Biochemist: Our target is dTDP-4-dehydrorhamnose 3,5-epimerase from bacteria, an enzyme that helps make the sugar precursor dTDP-L-rhamnose. The sequence, possibly one domain of it, is: MQVTALEIPGLVLFSQAQHHDHRGYFAETFRRNEFVTACGDVALVQDNVSWSQQGVLRGLHFQHRQPQGKLVQVLNGQVFDVAVDLRPDSACFGQHIGMRLTPGQSLWLPPGFAHGFYTLSDEAVVAYKCSAYFAPDDQYSIRFDDPTLAIDWPWLPDPFDPNQQLLIISDNDAKAPRLSELGLFS
The binder is a 68-residue minibinder, and its starting sequence is: MTLREILEKIKYPQSRERFKRMLRYIRSQGGEMTEVNERFLRRFLERNGVELEDFSERMIRRLIRELN

Computed backbone of the complex, before any changes:
Amino acid sequence: MQVTALEIPGLVLFSQAQHHDHRGYFAETFRRNEFVTACGDVALVQDNVSWSQQGVLRGLHFQHRQPQGKLVQVLNGQVFDVAVDLRPDSACFGQHIGMRLTPGQSLWLPPGFAHGFYTLSDEAVVAYKCSAYFAPDDQYSIRFDDPTLAIDWPWLPDPFDPNQQLLIISDNDAKAPRLSELGLFS
Amino acid sequence: MTLREILEKIKYPQSRERFKRMLRYIRSQGGEMTEVNERFLRRFLERNGVELEDFSERMIRRLIRELN
Repeated sequence: MQVTALEIPGLVLFSQAQHHDHRGYFAETFRRNEFVTACGDVALVQDNVSWSQQGVLRGLHFQHRQPQGKLVQVLNGQVFDVAVDLRPDSACFGQHIGMRLTPGQSLWLPPGFAHGFYTLSDEAVVAYKCSAYFAPDDQYSIRFDDPTLAIDWPWLPDPFDPNQQLLIISDNDAKAPRLSELGLFS
Repeated sequence: MTLREILEKIKYPQSRERFKRMLRYIRSQGGEMTEVNERFLRRFLERNGVELEDFSERMIRRLIRELN
């Protein structure tokens, strides 16, 4: 297992070996001692999974009063994964990291980050372990195209409208406010 | 299978509108599909519970005529 600290403090990339043969592959997806060494003794209390077709964008999501750390991994497919630093005292507040994430990689977002992804492959299965339970009254979204964040999403062309980007997004995420409009960060 | 029957199988209104938009685009191309948009459309229908045993350009052209 290879462990890489990213440019924004607290973001950690894990790279695990995949053991391939004629049937497919086998990989460890989580090893607690390696995680604790790199990220601290954080309890991971809830696991979630999503399945998304090509061009689906989910995010940018976070909990404010009950912030979640997330260990994000792609079980199948490829996504462009985004982490936005929203920690109130961070020198990197409002900065983001975007990267392609594929099977054999896990990205740790400590509590206080917003998370989202854009599906590049025909489909993707994204799983994540959370350090805090889902809190429906504390769920927030930031607009994916917030001009202050200026995330450079690797848009795929819509195969049925060449003048448009392929974007499949929930109503909630499409109507999400900009970061400056949330009023959560004085 | 008619256009109406296909649309009735698609659960979400947003997905029905997307299907119609795909058909309108193919119509604008003279009823011709690339391998990319054929694959996308086939997977789209499958995900929405529509199994087409004889998915073909001929079938799509027929659905386009029904779209008006």
Which part of the target is the site?

Structural biologist: It combines a strand surface, with Trp51, Ser52, Gln53 and Glu123, and neighbouring loops that carry Gln54, Asp122, Asp158, Pro159, Phe160, Pro162 and Leu166 to Ile169. Asp171 sits in a helix at the edge. So there are greasy and aromatic patches with acidic residues around them. All the structures and binding effects we discuss are computed estimates, and only experiments could confirm them.

Biochemist: Start with helix 3 of the binder. Asn37 has no contacts I can assign, because the starting design isn't placed confidently on the target. So if I introduce N37Q, does predicted binding go down?

Structural biologist: No, it goes up, by a large margin in the predictions, and N37Q is carried forward. The binder now has a confident modelled position. Gln37 hydrogen-bonds to the backbone of the target's Pro159 and packs against Pro159 and Phe160. Gln keeps the amide of Asn on a longer side chain, which probably helps it reach both.

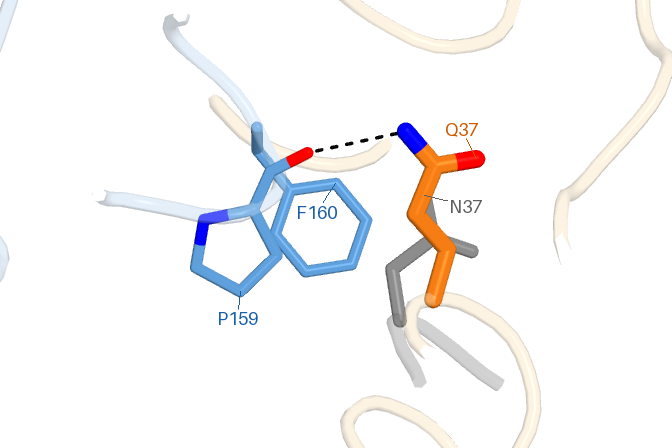
Close-up of N37Q, with the old side chain in gray, the new one in orange and the target's Pro159 and Phe160 in blue. Here and below, any dashes link polar atoms that lie close in one sampled model; a bond that most other predictions lack is treated as absent in the text.

Biochemist: Further along helix 3, Arg43 lies against the target's Asp122 and forms a salt bridge with it. Does R43P impair binding of this binder to the target?

Structural biologist: Yes, binding is predicted to be impaired, so the N37Q design remains the running best. Pro43 makes no lasting contact. Nearby, the binder's Arg47 lets go of Asp122 and hydrogen-bonds to Gln53 instead, while Phe40 no longer packs on Pro159. The likely reason is the lost positive charge, perhaps along with proline's poor fit within a helix.

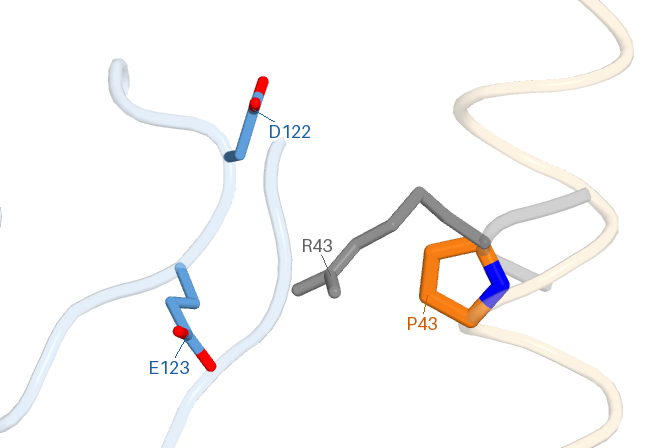
Close-up of R43P, with the target's Asp122 and Glu123.

Biochemist: Now helix 2. Tyr25 packs on the target's Phe160 and Pro162. Does Y25N make the binder–target association less stable?

Structural biologist: Yes, the association is predicted to become much less stable, and the mutation is dropped. The model no longer places the binder with confidence, so Asn25 has no contacts to describe. A small polar side chain is probably a poor substitute for an aromatic ring against Phe160 and Pro162.

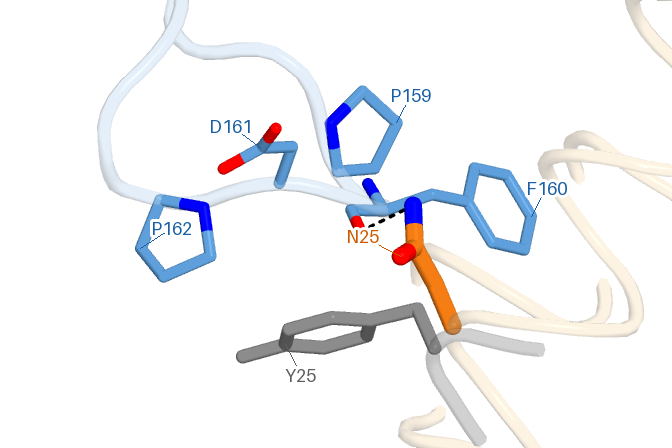
Close-up of Y25N, with the target's Pro159, Phe160, Asp161 and Pro162.

Biochemist: The next candidate changes two helix 2 residues in the running best: R21P + Y25T. Arg21 forms a salt bridge with the target's Asp158, and Tyr25 packs as before. Which direction does predicted binding move with the pair?

Structural biologist: Downward, so neither mutation is kept. Pro21 has no steady contact. Thr25 still touches Phe160 and hydrogen-bonds to its backbone, but loses Pro162. The binder's Arg18 picks up the salt bridge to Asp158, yet Arg47 loses its links to Asp122. Lost charge at 21 and lost aromatic surface at 25 could both contribute, and this candidate can't separate them.

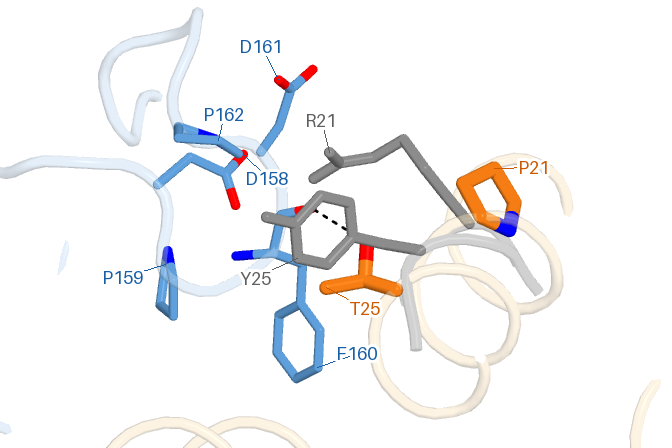
Close-up of R21P + Y25T, with the target's Asp158, Pro159, Phe160, Asp161 and Pro162.

Biochemist: Then take position 25 alone, with a greasy replacement for the tyrosine that covers Phe160 and Pro162. Where does the Y25L variant stand relative to the running best in terms of predicted binding?

Structural biologist: Behind the reference, so Tyr25 stays. Leu25 still packs on Phe160 but no longer on Pro162. Being hydrophobic seems not to be enough here; the broader aromatic side chain likely covers more of the target.

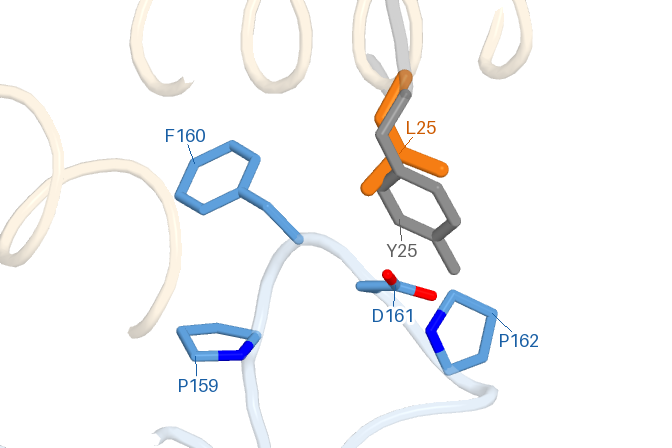
Close-up of Y25L, with the target's Pro159, Phe160, Asp161 and Pro162.

Biochemist: Phe40 on helix 3 packs on three target residues, Pro159, Phe160 and Leu166. Could F40L boost the avidity of the binder for the target?

Structural biologist: No, it likely reduces binding, according to the predictions, and Phe40 is retained. Leu40 keeps Pro159 and Phe160 but loses Leu166. The binder's Arg18 and Arg47 gain salt bridges to Asp158 and Glu123, while Arg18 gives up its contacts with Leu167 and Ile168, and Val36 leaves Pro159. The new charge pairs evidently don't make up the difference, perhaps because the smaller side chain fills the greasy patch less well.

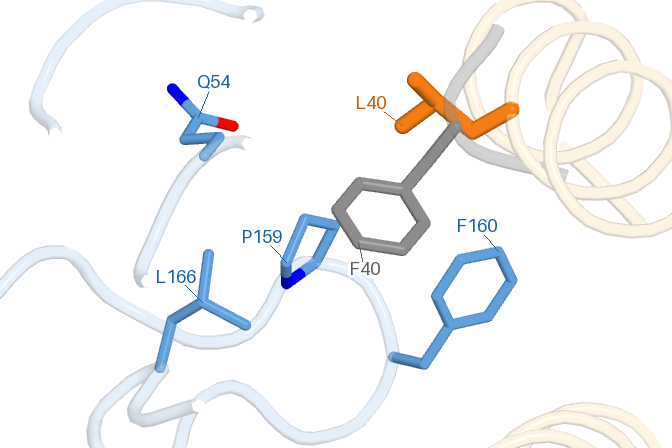
Close-up of F40L, with the target's Gln54, Pro159, Phe160 and Leu166.

Biochemist: Here's another double, Y25W + Q37F. Tyr25 packs on Phe160 and Pro162, and Gln37 holds the Pro159 backbone while packing on Pro159 and Phe160. So if I introduce both, does predicted binding go down?

Structural biologist: Yes, it drops a long way, and both are discarded. No confident placement remains, so neither new side chain has contacts to report. Phe37 can't replace the side-chain hydrogen bond of Gln37, which may matter, but Trp25 arrived at the same time and the blame can't be divided.

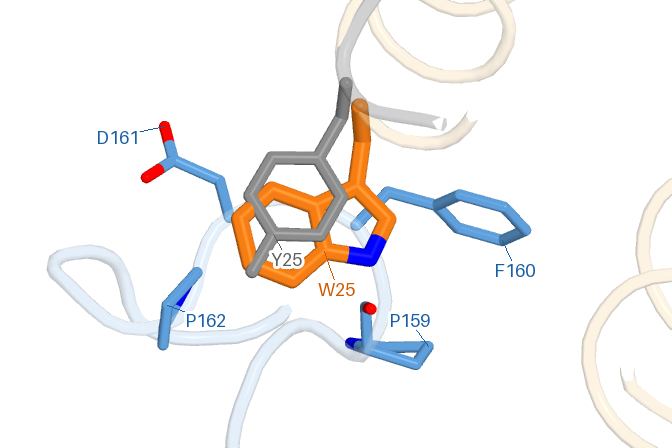
Close-up of Y25W from this double mutant, with the target's Pro159, Phe160, Asp161 and Pro162.

Biochemist: Let me isolate position 37, then, with a residue of nearly the same size. Does Q37E, which replaces that amide touching Pro159 and Phe160, impair binding of this binder to the target?

Structural biologist: Yes, binding is predicted to be severely impaired, and Gln37 stays. The confident placement disappears again. Since Glu and Gln are so alike in size, the likely culprit is the negative charge where a neutral amide had been.

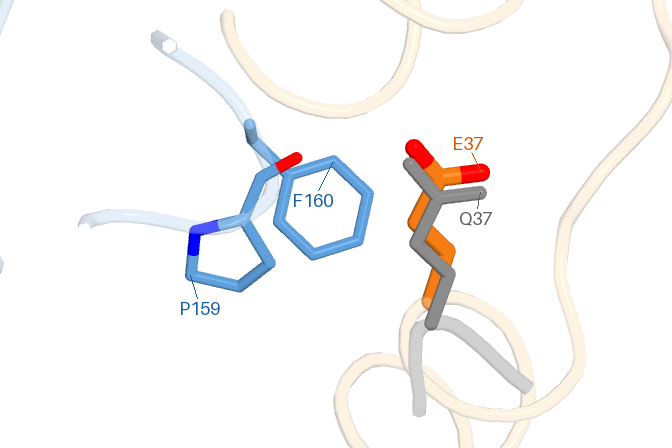
Close-up of Q37E, with the target's Pro159 and Phe160.

Biochemist: Next to Tyr25 on helix 2 is Ile26, which packs on the target's Phe160. Does I26G make the binder–target association less stable?

Structural biologist: Yes, the association is predicted to become less stable, so Ile26 is kept. Gly26 has no steady contact. The binder's Met33 moves onto Phe160, but Val36 loses Pro159. Glycine has no side chain to offer Phe160, which is probably the main cost.

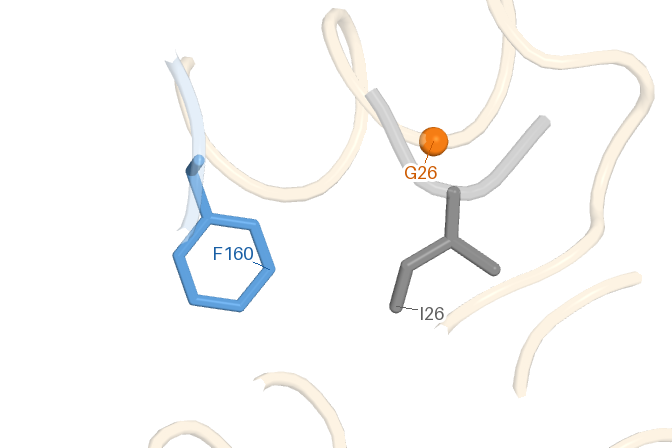
Close-up of I26G, with the target's Phe160.

Biochemist: Back to Gln37, with its hydrogen bond to the Pro159 backbone and its packing on Pro159 and Phe160. Which direction does predicted binding move with Q37P?

Structural biologist: Downward, and steeply, so the running best is unchanged. There is no confident placement and nothing to say about contacts at Pro37. Proline lacks the amide side chain and tends to disrupt helices, and either could explain the fall.

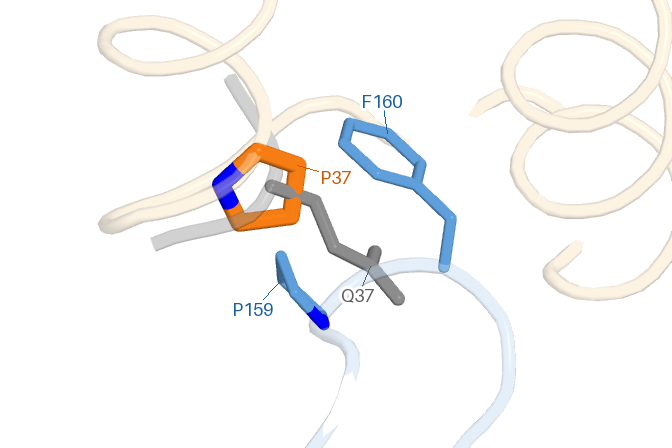
Close-up of Q37P, with the target's Pro159 and Phe160.

Biochemist: Arg47, near the end of helix 3, packs on the target's Trp51 and binds Asp122 through a salt bridge and a backbone hydrogen bond. Where does the R47F variant stand relative to the running best in terms of predicted binding?

Structural biologist: Ahead of the reference, so R47F joins N37Q in the new running best. Phe47 gives up Asp122 but packs on Trp51, Ser52, Gln53 and Glu123. The binder's Arg18 also gains a salt bridge to Asp158. An aromatic ring probably suits the surface around Trp51 better than a charged chain does.

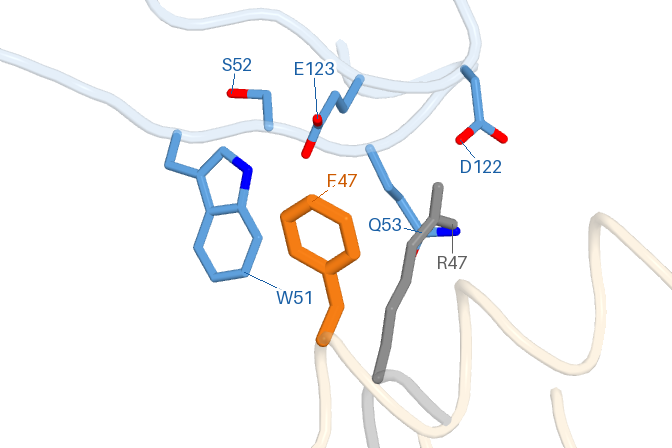
Close-up of R47F, with the target's Trp51, Ser52, Gln53, Asp122 and Glu123.

Biochemist: On that new background, consider V36H + R43N, both on helix 3. Val36 packs on Pro159, while Arg43 packs on Asp122 and forms salt bridges with Asp122 and Glu123. Could the pair boost the avidity of the binder for the target?

Structural biologist: Yes, it likely boosts binding, in the predictions, and both mutations are carried forward. His36 stays on Pro159 and adds a hydrogen bond to Gln54. Asn43 trades the salt bridges for a hydrogen bond to the Asp122 backbone. Phe40 now also reaches Gln54, and Glu46 packs on Trp51. The polar His side chain may help by engaging Gln54, but the gain belongs to the pair, not to either mutation alone.

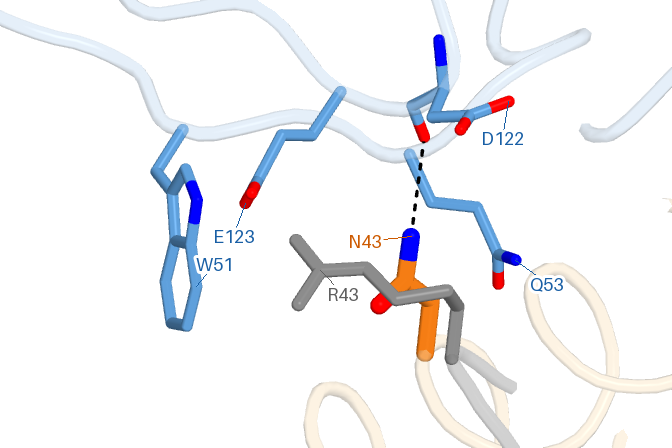
Close-up of R43N from this double mutant, with the target's Trp51, Gln53, Asp122 and Glu123.

Biochemist: Glu46 now packs on the target's Trp51. So if I introduce E46Q, does predicted binding go down?

Structural biologist: No, it holds steady, and with no gain the running best keeps Glu46. Gln46 packs on Trp51 just as Glu46 did. The two are close in size, so the contact probably depends little on the charge.

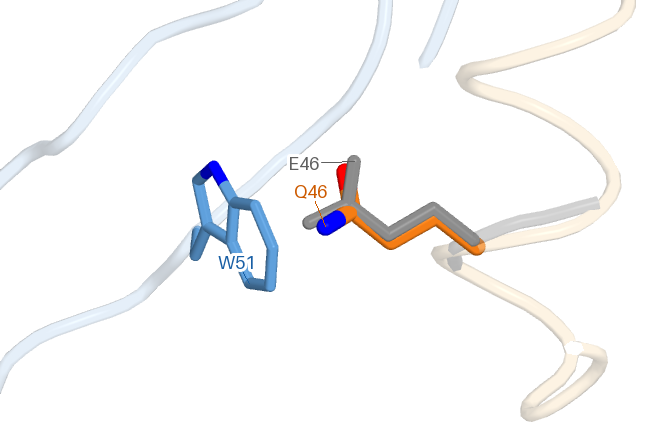
Close-up of E46Q, with the target's Trp51.

Biochemist: Arg18 on helix 2 forms a salt bridge with the target's Asp158 and hydrogen-bonds to the backbone of Leu167. Does R18V impair binding of this binder to the target?

Structural biologist: Yes, binding is predicted to be impaired, and Arg18 stays. Val18 has no steady contact with the target. It is short and uncharged, so it can't replace either polar interaction, which probably accounts for the loss.

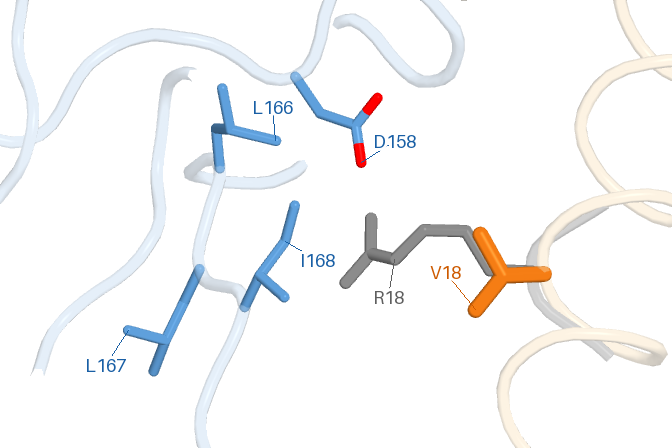
Close-up of R18V, with the target's Asp158, Leu166, Leu167 and Ile168.

Biochemist: Phe44 on helix 3 packs on the target's Gln53. Does F44L make the binder–target association less stable?

Structural biologist: Yes, the association is predicted to become far less stable, so Phe44 is retained. Leu44 has only a marginal contact with Gln53, and the binder's Gln37 no longer packs on Pro159. The smaller, non-aromatic side chain may fill the space less well, though these modest contact changes don't fully explain so large a drop.

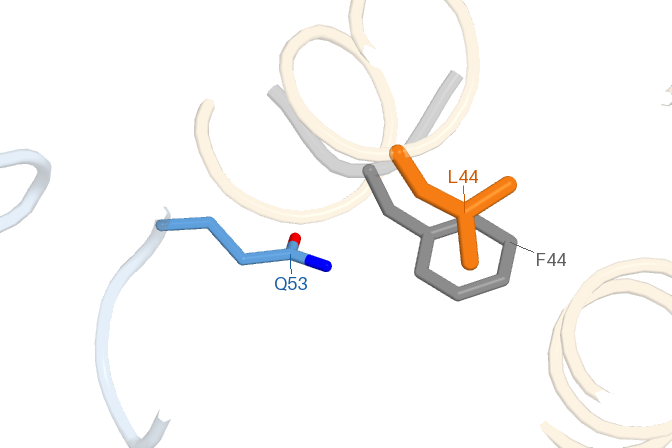
Close-up of F44L, with the target's Gln53.

Biochemist: One more question about Gln37, which hydrogen-bonds to the Pro159 backbone and packs on Pro159 and Phe160. Which direction does predicted binding move with Q37I?

Structural biologist: Downward, by a large margin, and Gln37 stays put. Ile37 still packs on both Pro159 and Phe160, but the hydrogen bond is gone, and Tyr25 loses Pro162. That suggests packing alone isn't sufficient at this position and the polar amide matters.

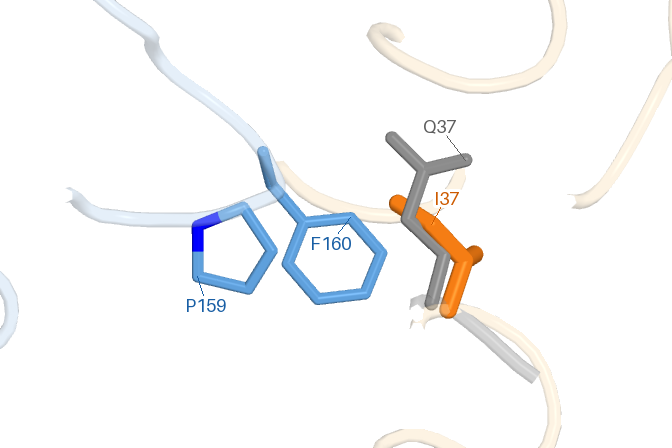
Close-up of Q37I, with the target's Pro159 and Phe160.

Biochemist: And Asn43, which hydrogen-bonds to the backbone of Asp122? Where does the N43P variant stand relative to the running best in terms of predicted binding?

Structural biologist: Far behind the reference, so Asn43 is kept. Pro43 only grazes Trp51, Asp122 and Glu123. Arg18 loses both its salt bridge to Asp158 and its hydrogen bond to Leu167, and Phe40 leaves Gln54. Proline can't supply the side-chain hydrogen bond and may also disturb the helix.

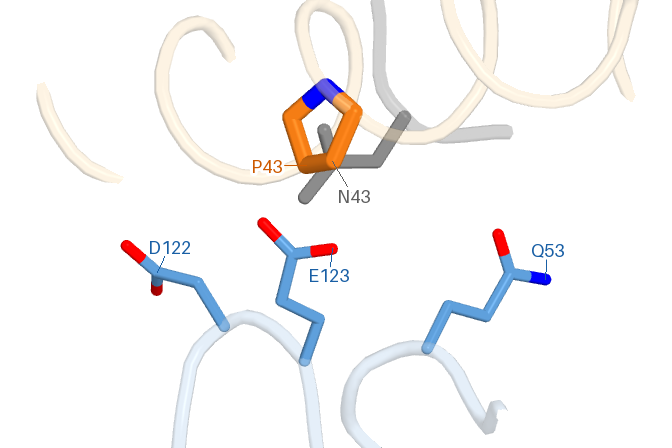
Close-up of N43P, with the target's Gln53, Asp122 and Glu123.

Biochemist: Which design comes out on top overall?

Structural biologist: The one carrying N37Q + V36H + R43N + R47F, predicted to be far better than the start, with a confident modelled interface. Its sequence is: MTLREILEKIKYPQSRERFKRMLRYIRSQGGEMTEHQERFLRNFLEFNGVELEDFSERMIRRLIRELN

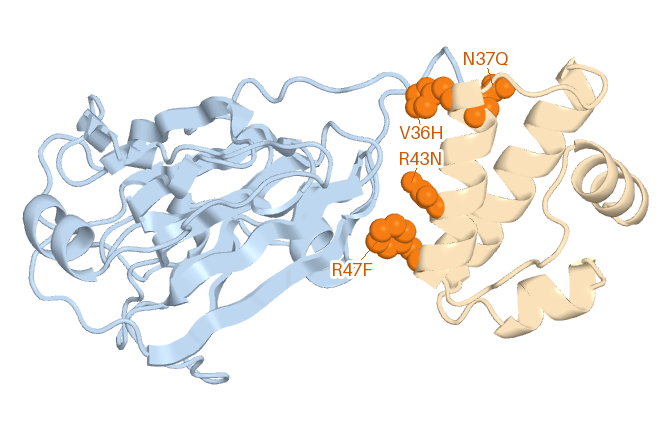
The whole final complex, with the target in pale blue, the binder in pale orange and the side chains that differ from the start as orange spheres.

Biochemist: So what does this target want from a binder?

Structural biologist: The predictions favor two helices that share the work. On helix 2, Tyr25 and Ile26 cover Phe160, and Tyr25 reaches Pro162 too. Leucine at 25 is predicted to be weaker, and asparagine much weaker. Arg18 supplies a positive charge for Asp158.

On helix 3, position 37 is the most demanding: it wants a neutral amide long enough to reach the Pro159 backbone. Asn, Glu, Pro and Ile all fare far worse there. Positions 40 and 44 favor phenylalanine over leucine, and 47 favors phenylalanine over arginine beside Trp51.

Biochemist: And the less certain parts?

Structural biologist: His36 and Asn43 look good together, but their separate contributions are unknown. Position 46 seems indifferent to Glu or Gln. As for what to avoid, the predictions speak against proline at 37 and 43, against a negative charge at 37, and against trimming the side chains that cover Phe160. Nor should every acidic target residue automatically get a salt bridge: Arg18 seems worth keeping for Asp158, yet replacing Arg47, which paired with Asp122, is predicted to help.